The target is the flagellar protein FlbD from unclassified Elusimicrobiota, possibly a single domain of it: MIKLTKLNGSDIYINPDLMSNMECHPNTTIHMTTGEKIIVQEPPEKVIEHVIEFKRKIFLKHLNGG

The starting binder is a 124-residue nanobody: QVQLVESGGGLVQAGGSLKVSCAASGRIVIFVAMAWFRQAPGKEREFVSGIDYLGRAEYADSVKGRFTISRDNTKNTVSLQMDSLKPEDTAVYYCAAAGLNFTLGYSEGGFNYWGQGTQVTVSS

Modelled complex:
Amino acid sequence: MIKLTKLNGSDIYINPDLMSNMECHPNTTIHMTTGEKIIVQEPPEKVIEHVIEFKRKIFLKHLNGG
Amino acid sequence: QVQLVESGGGLVQAGGSLKVSCAASGRIVIFVAMAWFRQAPGKEREFVSGIDYLGRAEYADSVKGRFTISRDNTKNTVSLQMDSLKPEDTAVYYCAAAGLNFTLGYSEGGFNYWGQGTQVTVSS
Repeated sequence: MIKLTKLNGSDIYINPDLMSNMECHPNTTIHMTTGEKIIVQEPPEKVIEHVIEFKRKIFLKHLNGG
Repeated sequence: QVQLVESGGGLVQAGGSLKVSCAASGRIVIFVAMAWFRQAPGKEREFVSGIDYLGRAEYADSVKGRFTISRDNTKNTVSLQMDSLKPEDTAVYYCAAAGLNFTLGYSEGGFNYWGQGTQVTVSS
């Protein structure tokens, strides 16, 4: 799960595995694999940083075995 | 939907330079990873260079020091400047991209969007 901020300032926790695409017009809009769209305050760069960090943490857990 | 369109391919003499570019058409999607792959006749398609949205670039050893990848996040474009070209660089060059469901690394299987390719021919 990564923590992002909706336009109204409330927290939202999103599983990056359920994200498909992102657009910015000018607000960052995350498209979920479910078809849902979530608009967040963070710029695309910050969302991408969070997703990279999440994927690296999962990769490290996989290397340490199961 | 989203289509990748390569441009800039052509015929060039060995030692020369060429720039290939790739732009998305249609719906604006932010690509986290963009890359160039190439396929020479009778060979498997191979990674050439990749760049992420944060600007971090990677190169295959065979092109390091001769090729430079760059991207423009505003235009959603990626370019490959190819200098000191050799006949061995002759191939179809493919643009590839991935959104938020990208994989770490630059394997072919990690890309969801592919262009049709542009021919680069380097004559001796």

The site on the target combines an extended stretch, from Met19 to His25, with a helical face running from Pro44 to Phe59. On that face, hydrophobic Ile48, Val51 and Ile52 lie among charged Glu45, Glu49, Lys55 and Arg56. Residues are numbered sequentially along each chain, not by an antibody scheme.

All structures and binding outcomes here are predictions, with no experimental measurements behind them. Each mutant is built from and compared with the incumbent, the best design so far, which stays unless expressly replaced. Changes are always in the binder.

## Mutant 1

The interaction made by the p.Arg56Ile + p.Leu100Ile variant is predicted to keep roughly the incumbent's strength. In CDR2, Ile56 removes a positive charge near the target's own Arg56 but makes no lasting contact. In CDR3, Ile100 still touches target Met19, Asn21 and Met22, trades target Ile30 for Val51, and loses a backbone hydrogen bond to Ser20. Neither change is kept.

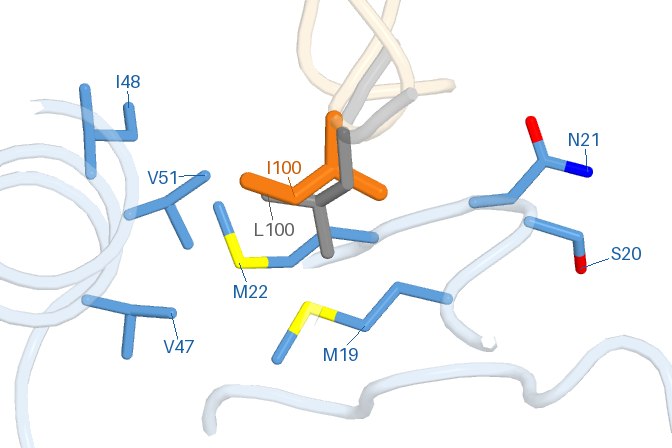
p.Leu100Ile beside target Met19, Ser20, Met22 and Val51, with the old side chain gray, the new one orange and the target blue. Only one of the repeated predictions is pictured each time, with dashes for its possible hydrogen bonds; only those that persist from model to model count as bonds in the text.

## Mutant 2

At first pass, p.Arg27Lys + p.Leu104Ala seems to hurt predicted binding badly. The complex cannot be modelled reliably. In the incumbent, CDR1 Arg27 forms a salt bridge with target Glu23, and CDR3 Leu104 rests against target Lys55 and Arg56. Lysine preserves the charge whereas alanine removes most of a side chain, but their effects cannot be separated.

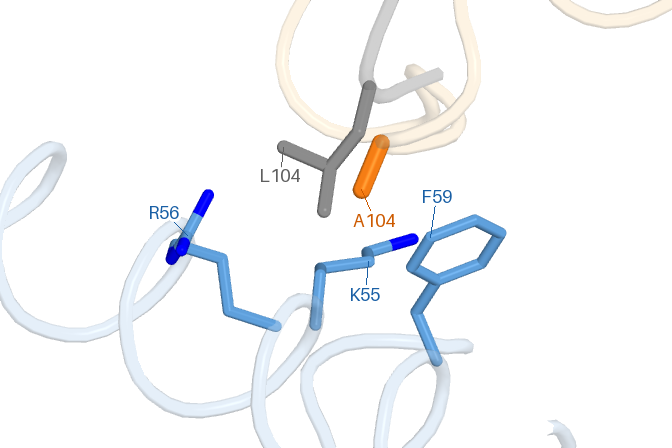
p.Leu104Ala with target Lys55, Arg56 and Phe59.

## Mutant 3

Under p.Leu104Asp + p.Tyr113Phe, predicted affinity moves sharply downward. No dependable binding arrangement emerges. Phenylalanine in CDR3 cannot make Tyr113's hydrogen bond to target Asn21. Aspartate might seem suited to target Lys55 and Arg56, but their long side chains also offer nonpolar surface, which leucine probably exploits.

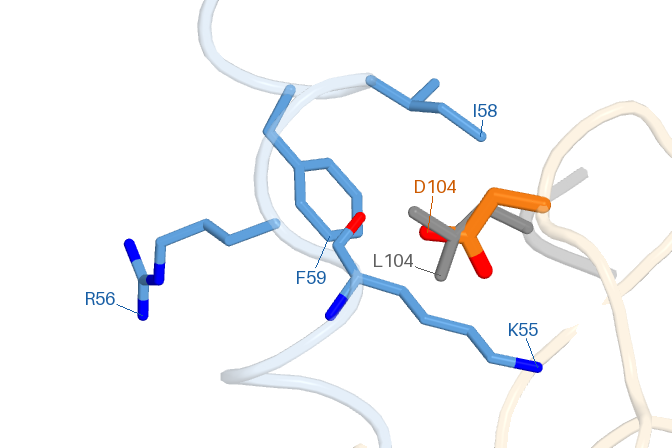
p.Leu104Asp with target Lys55, Arg56, Ile58 and Phe59.

## Mutant 4

With p.Arg56Tyr + p.Tyr113Phe in place, predicted binding stays about level. Tyr56 finds no consistent partner, so removing the like charge again brings no evident gain. Phe113 only grazes target Asn21. The hydrogen bond there appears dispensable, which points to Asp104 as the problem in mutant 3.

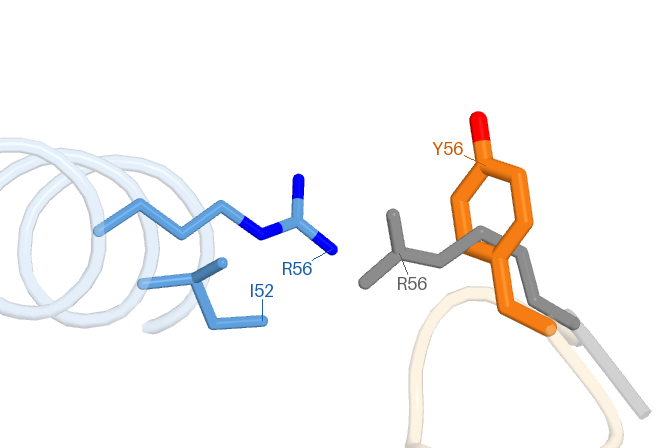
p.Arg56Tyr with target Ile52 and Arg56.

## Mutant 5

The pair p.Val29Ile + p.Phe102Asn greatly weakens predicted binding. CDR1 Ile29 meets target Asn21 as valine did. CDR3 Asn102 retains a backbone hydrogen bond to target Lys55 but gives up the ring's packing against Val51, Ile52 and Lys55. That lost hydrophobic cover is the likelier cause, despite new contacts from binder Val32 and Asp52 to target Ile52.

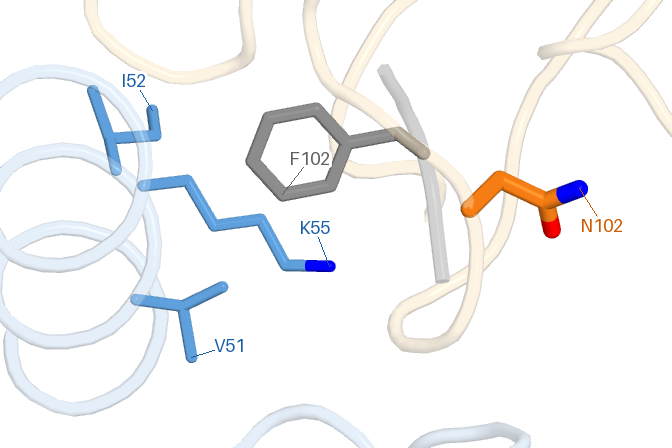
p.Phe102Asn with target Val51, Ile52 and Lys55.

## Mutant 6

Summary for p.Ile30Tyr + p.Val32Thr: a predicted setback. In CDR1, Tyr30 keeps target Met22 and Pro44 and reaches Ile48, but the backbone hydrogen bond to Met22 disappears. Thr32 merely brushes the Ile48 that valine packed against, and binder Phe102 leaves target Val51. Either the bulky ring or the polar threonine could be responsible.

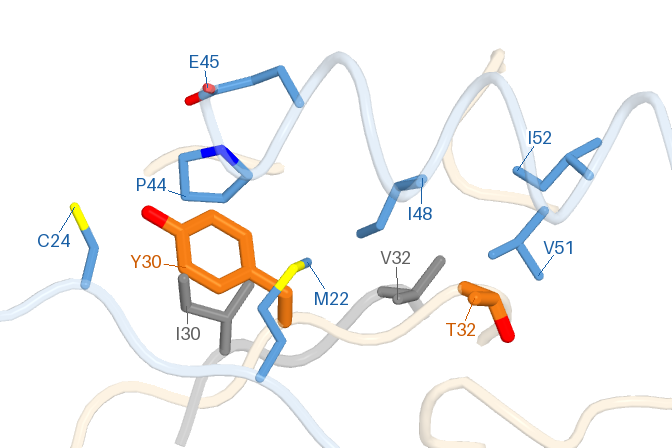
p.Ile30Tyr + p.Val32Thr with target Met22, Pro44, Ile48, Val51 and Ile52.

## Mutant 7

The interaction made by the p.Ile28Val + p.Tyr53Leu variant loses much of its predicted strength. Its placement on the target is uncertain. CDR1 Ile28 had only slight contact with target Met22 and Glu23, whereas CDR2 Tyr53 lay against Glu45 and Ile48. Losing that broad ring is the more plausible explanation.

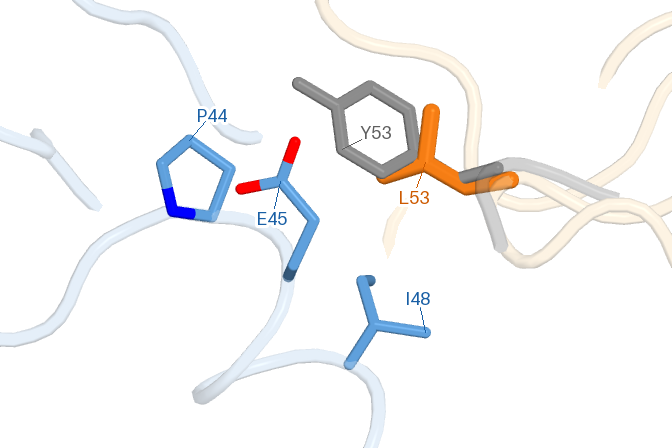
p.Tyr53Leu with target Pro44, Glu45 and Ile48.

## Mutant 8

On a first reading, p.Leu54Phe + p.Leu100Ile seems to help predicted binding. In CDR2, Leu54 touched target Glu49 and Ile52, while Phe54 spreads across Glu45, Ile48 and Glu49. Ile100 reaches target Ile48 and Val51, giving up target Ile30 and the Ser20 hydrogen bond. Binder Val29 and Tyr113 loosen from target Asn21. Mutant 1 also carried Ile100 without benefit, hinting that the new ring matters more. This mutant becomes the incumbent, with both changes.

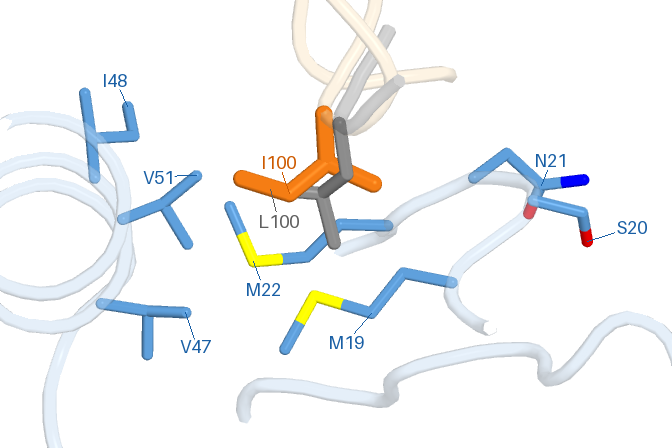
p.Leu100Ile with target Met19, Asn21, Met22, Ile48 and Val51.

## Mutant 9

Under p.Ile28Thr + p.Ile100Leu, predicted affinity hardly moves. Thr28 only skims target His25, which isoleucine had engaged. Leu100 recovers target Ile30 and the Ser20 backbone bond but releases Ile48 and Val51, and binder Asn101 also bonds to Ser20. The two ways of filling position 100 look comparable here.

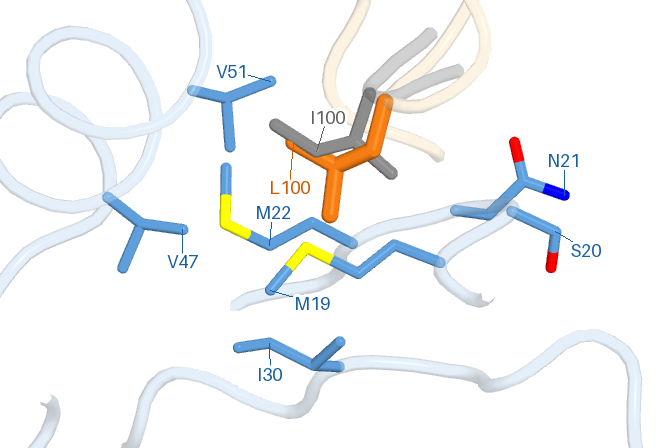
p.Ile100Leu with target Met19, Ser20, Met22, Ile30 and Val51.

## Mutant 10

With p.Val29Ile + p.Phe54His in place, predicted binding falls. Ile29 turns glancing contacts with target Asn21 and Glu23 into firm ones. His54, however, holds only target Ile48 and loses Glu45 and Glu49. A smaller, more polar ring probably covers this part of the helix less well.

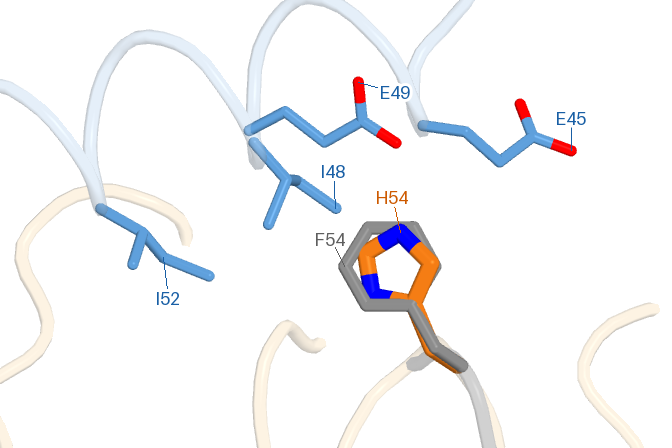
p.Phe54His with target Glu45, Ile48, Glu49 and Ile52.

## Mutant 11

Combining p.Tyr53Pro + p.Ile100Leu severely weakens predicted binding. No trustworthy model of the complex results. Leu100 was tolerated in mutant 9, so suspicion falls on proline, which removes the ring lying against target Glu45 and Ile48 and constrains the CDR2 backbone.

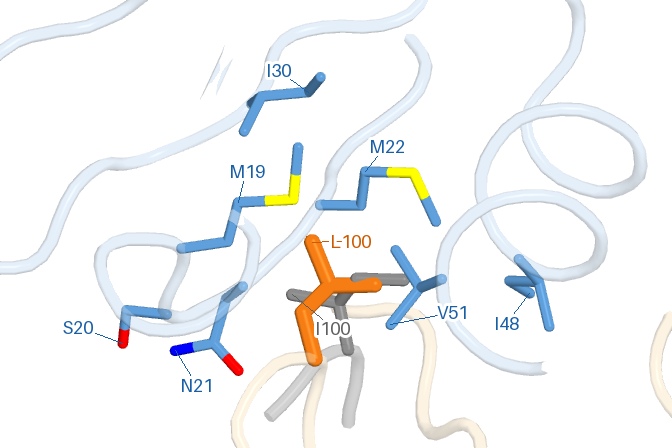
p.Ile100Leu with target Met19, Met22, Ile30, Ile48 and Val51.

## Mutant 12

Summary for p.Ile30Pro + p.Phe54Ala: a large predicted setback. Proline has no backbone NH to donate, and position 30 loses its hydrogen bond to target Met22 and its packing against Met22, Glu23 and Pro44, meeting Ile48 instead. Ala54 abandons the ring's contacts and scarcely reaches target Ile52. The binder shifts, and its Arg27 salt bridge breaks. Both changes may contribute.

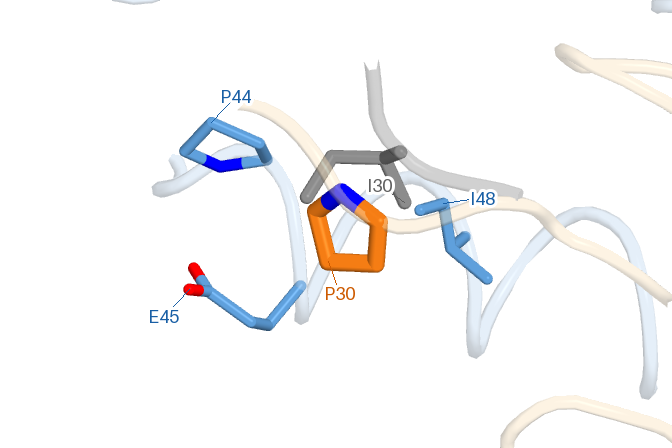
p.Ile30Pro with target Pro44, Glu45 and Ile48, the old binder superposed on the new pose.

## Mutant 13

The interaction made by the p.Ile28Thr + p.Val29Ile variant gains predicted strength over the incumbent. Ile29's extra carbon brings it snugly against target Asn21 and Glu23, while Thr28 eases away from His25. Binder Arg27 loses packing with Glu23 but keeps the salt bridge. The added contact at 29 is a plausible source of the gain, though neither change is tested alone. Both pass into the new incumbent.

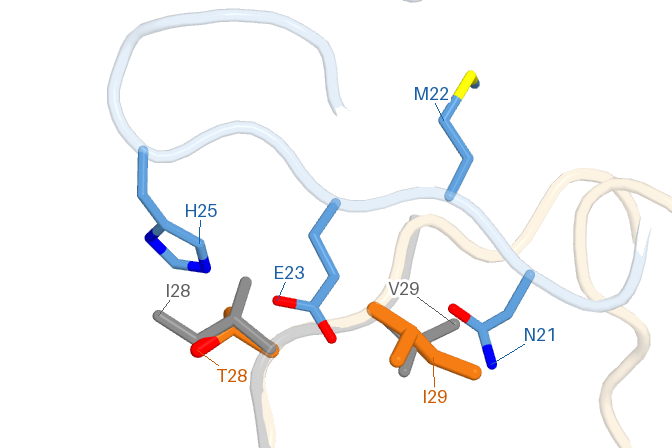
p.Ile28Thr + p.Val29Ile with target Asn21, Met22, Glu23 and His25.

## Mutant 14

At first pass, p.Val32Ile + p.Ile100Leu seems very damaging to predicted binding. Ile32 extends beyond target Ile48 to Val51 and Ile52, while Leu100 exchanges Ile48 and Val51 for the Ser20 bond. Binder Phe102 loses its packing against target Val51, Ile52 and Lys55, suggesting that the larger residue at 32 crowds it out.

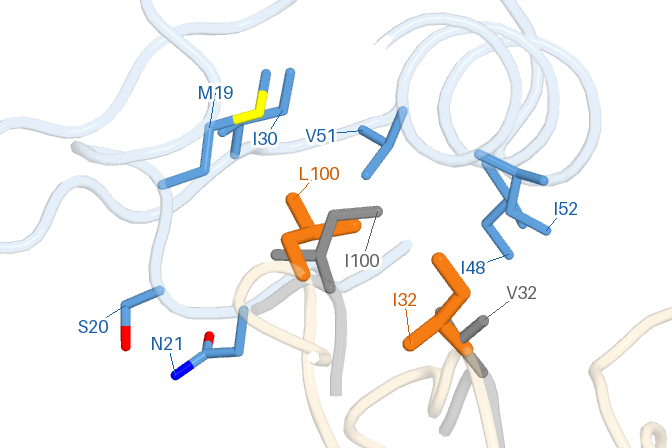
p.Val32Ile + p.Ile100Leu with target Met19, Ser20, Ile48, Val51 and Ile52.

## Mutant 15

Under p.Val32Ile + p.Asp52Glu, predicted affinity moves far downward. CDR2 Glu52, like the aspartate it replaces, has no stable target contact. Ile32 again adds target Ile52, while binder Ile100 loses target Ile48 and binder Phe102 loses target Val51. The repeated disturbance supports crowding by Ile32.

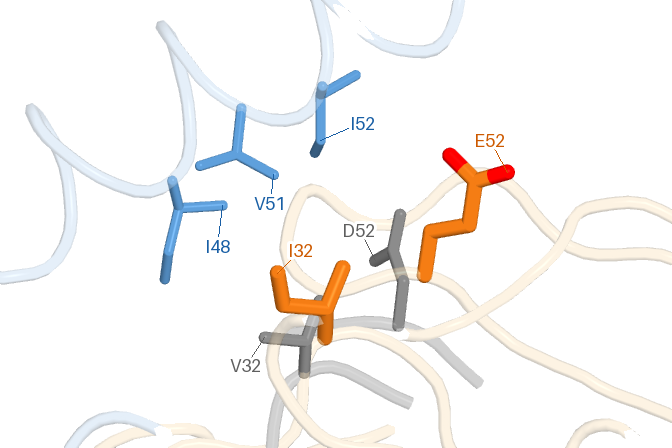
p.Val32Ile + p.Asp52Glu with target Ile48, Val51 and Ile52.

## Mutant 16

With p.Ile100Leu + p.Asn101Gly in place, predicted binding falls. Leu100 swaps target Ile48 and Val51 for Ile30 and Val47. Both it and Gly101 form backbone bonds to target Ser20, which Asn101 only brushed, and binder Tyr113 regains its bond to target Asn21. These contacts do not explain the decline; glycine may make CDR3 too flexible.

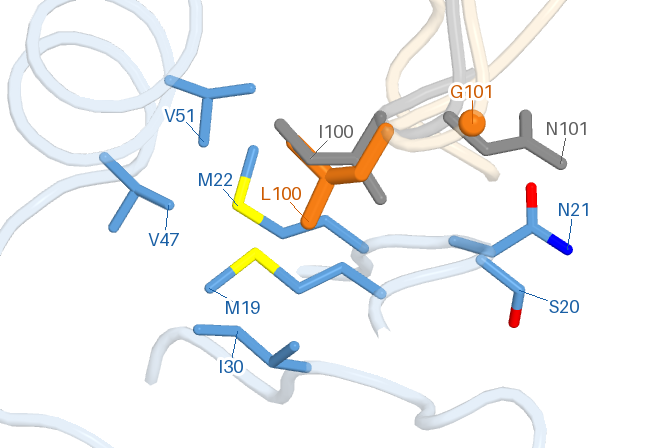
p.Ile100Leu + p.Asn101Gly with target Met19, Ser20, Ile30, Val47 and Val51.

## Mutant 17

Introducing p.Asn101Phe + p.Leu104Trp greatly weakens predicted binding. The binder's position cannot be assigned with confidence. Large rings replace an asparagine that lightly touched target Met19 and Ser20 and a leucine seated against Lys55 and Arg56. Either might fit poorly or reshape CDR3.

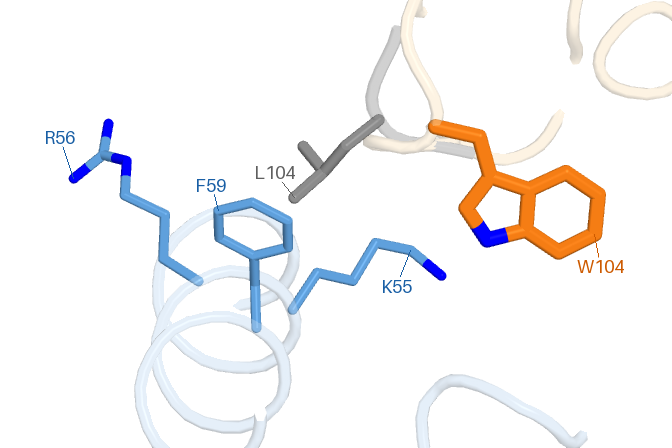
p.Leu104Trp with target Lys55, Arg56 and Phe59, the variant superposed on the earlier design's pose.

## Mutant 18

Summary for p.Ile30Thr + p.Ile100Gly: a major predicted setback. Thr30 preserves the backbone bond to target Met22 and the contacts with Met22 and Pro44, trading Glu23 for Ile48. Gly100 has no side chain to bridge target Met19 and Met22 to Ile48 and Val51, probably the greater loss. The binder shifts, its Phe54 leaving target Glu45 and its Phe102 leaving Val51.

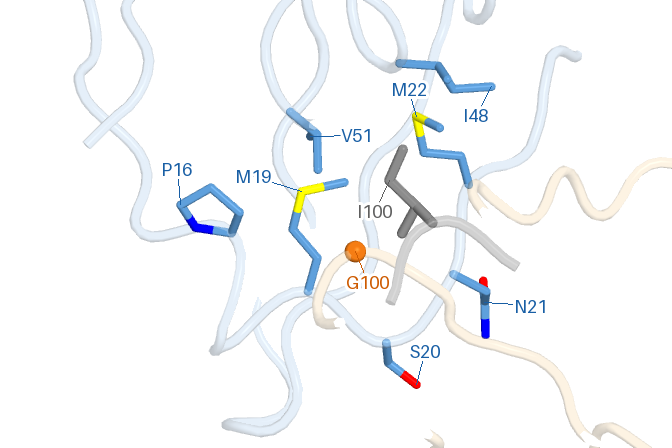
p.Ile100Gly with target Pro16, Met19, Met22, Ile48 and Val51.

## The resulting design and its site

The best design is mutant 13, which differs from the start by p.Ile28Thr + p.Val29Ile + p.Leu54Phe + p.Leu100Ile: QVQLVESGGGLVQAGGSLKVSCAASGRTIIFVAMAWFRQAPGKEREFVSGIDYFGRAEYADSVKGRFTISRDNTKNTVSLQMDSLKPEDTAVYYCAAAGINFTLGYSEGGFNYWGQGTQVTVSS

Its predicted binding is far better than that of the starting nanobody, and its interface is modelled with moderate confidence.

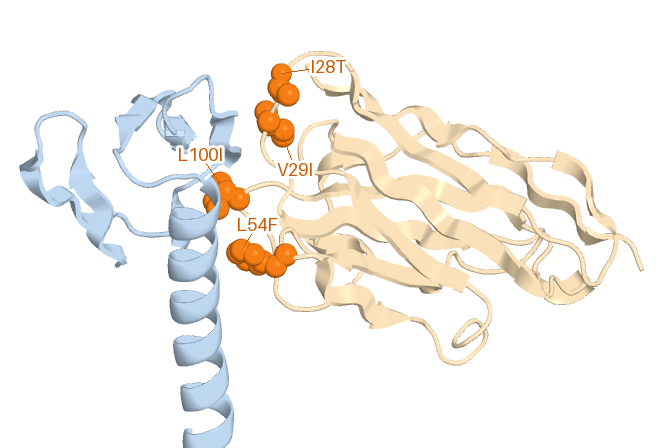
The whole final complex, with the target pale blue, the binder pale orange and side chains that differ from the start as orange spheres.

Because every mutant carries paired changes, preferences at single positions are inferences. The predictions favor hydrophobic coverage of the target helix: binder Tyr53 and Phe54 over target Glu45 and Ile48, binder Phe102 over target Val51, Ile52 and Lys55, and binder Leu104 against target Lys55 and Arg56. Position 100 suits a branched aliphatic residue beside target Met19 and Met22, with isoleucine also reaching the helix. Position 32 suits valine, small enough to leave room for Phe102.

Along the target strand, the favored binder has Ile29 against Asn21 and Glu23, Ile30 bonded through its backbone to Met22, and Arg27 paired with Glu23. Binder positions 28, 56 and 113 appear more tolerant. The predictions disfavor removing or shrinking the aromatic rings at 53, 54 and 102, proline at 30 or 53, glycine at 100 or 101, enlargement at 32, and replacing Leu104, even with a complementary charge. Extra hydrogen bonds do not by themselves improve predicted binding.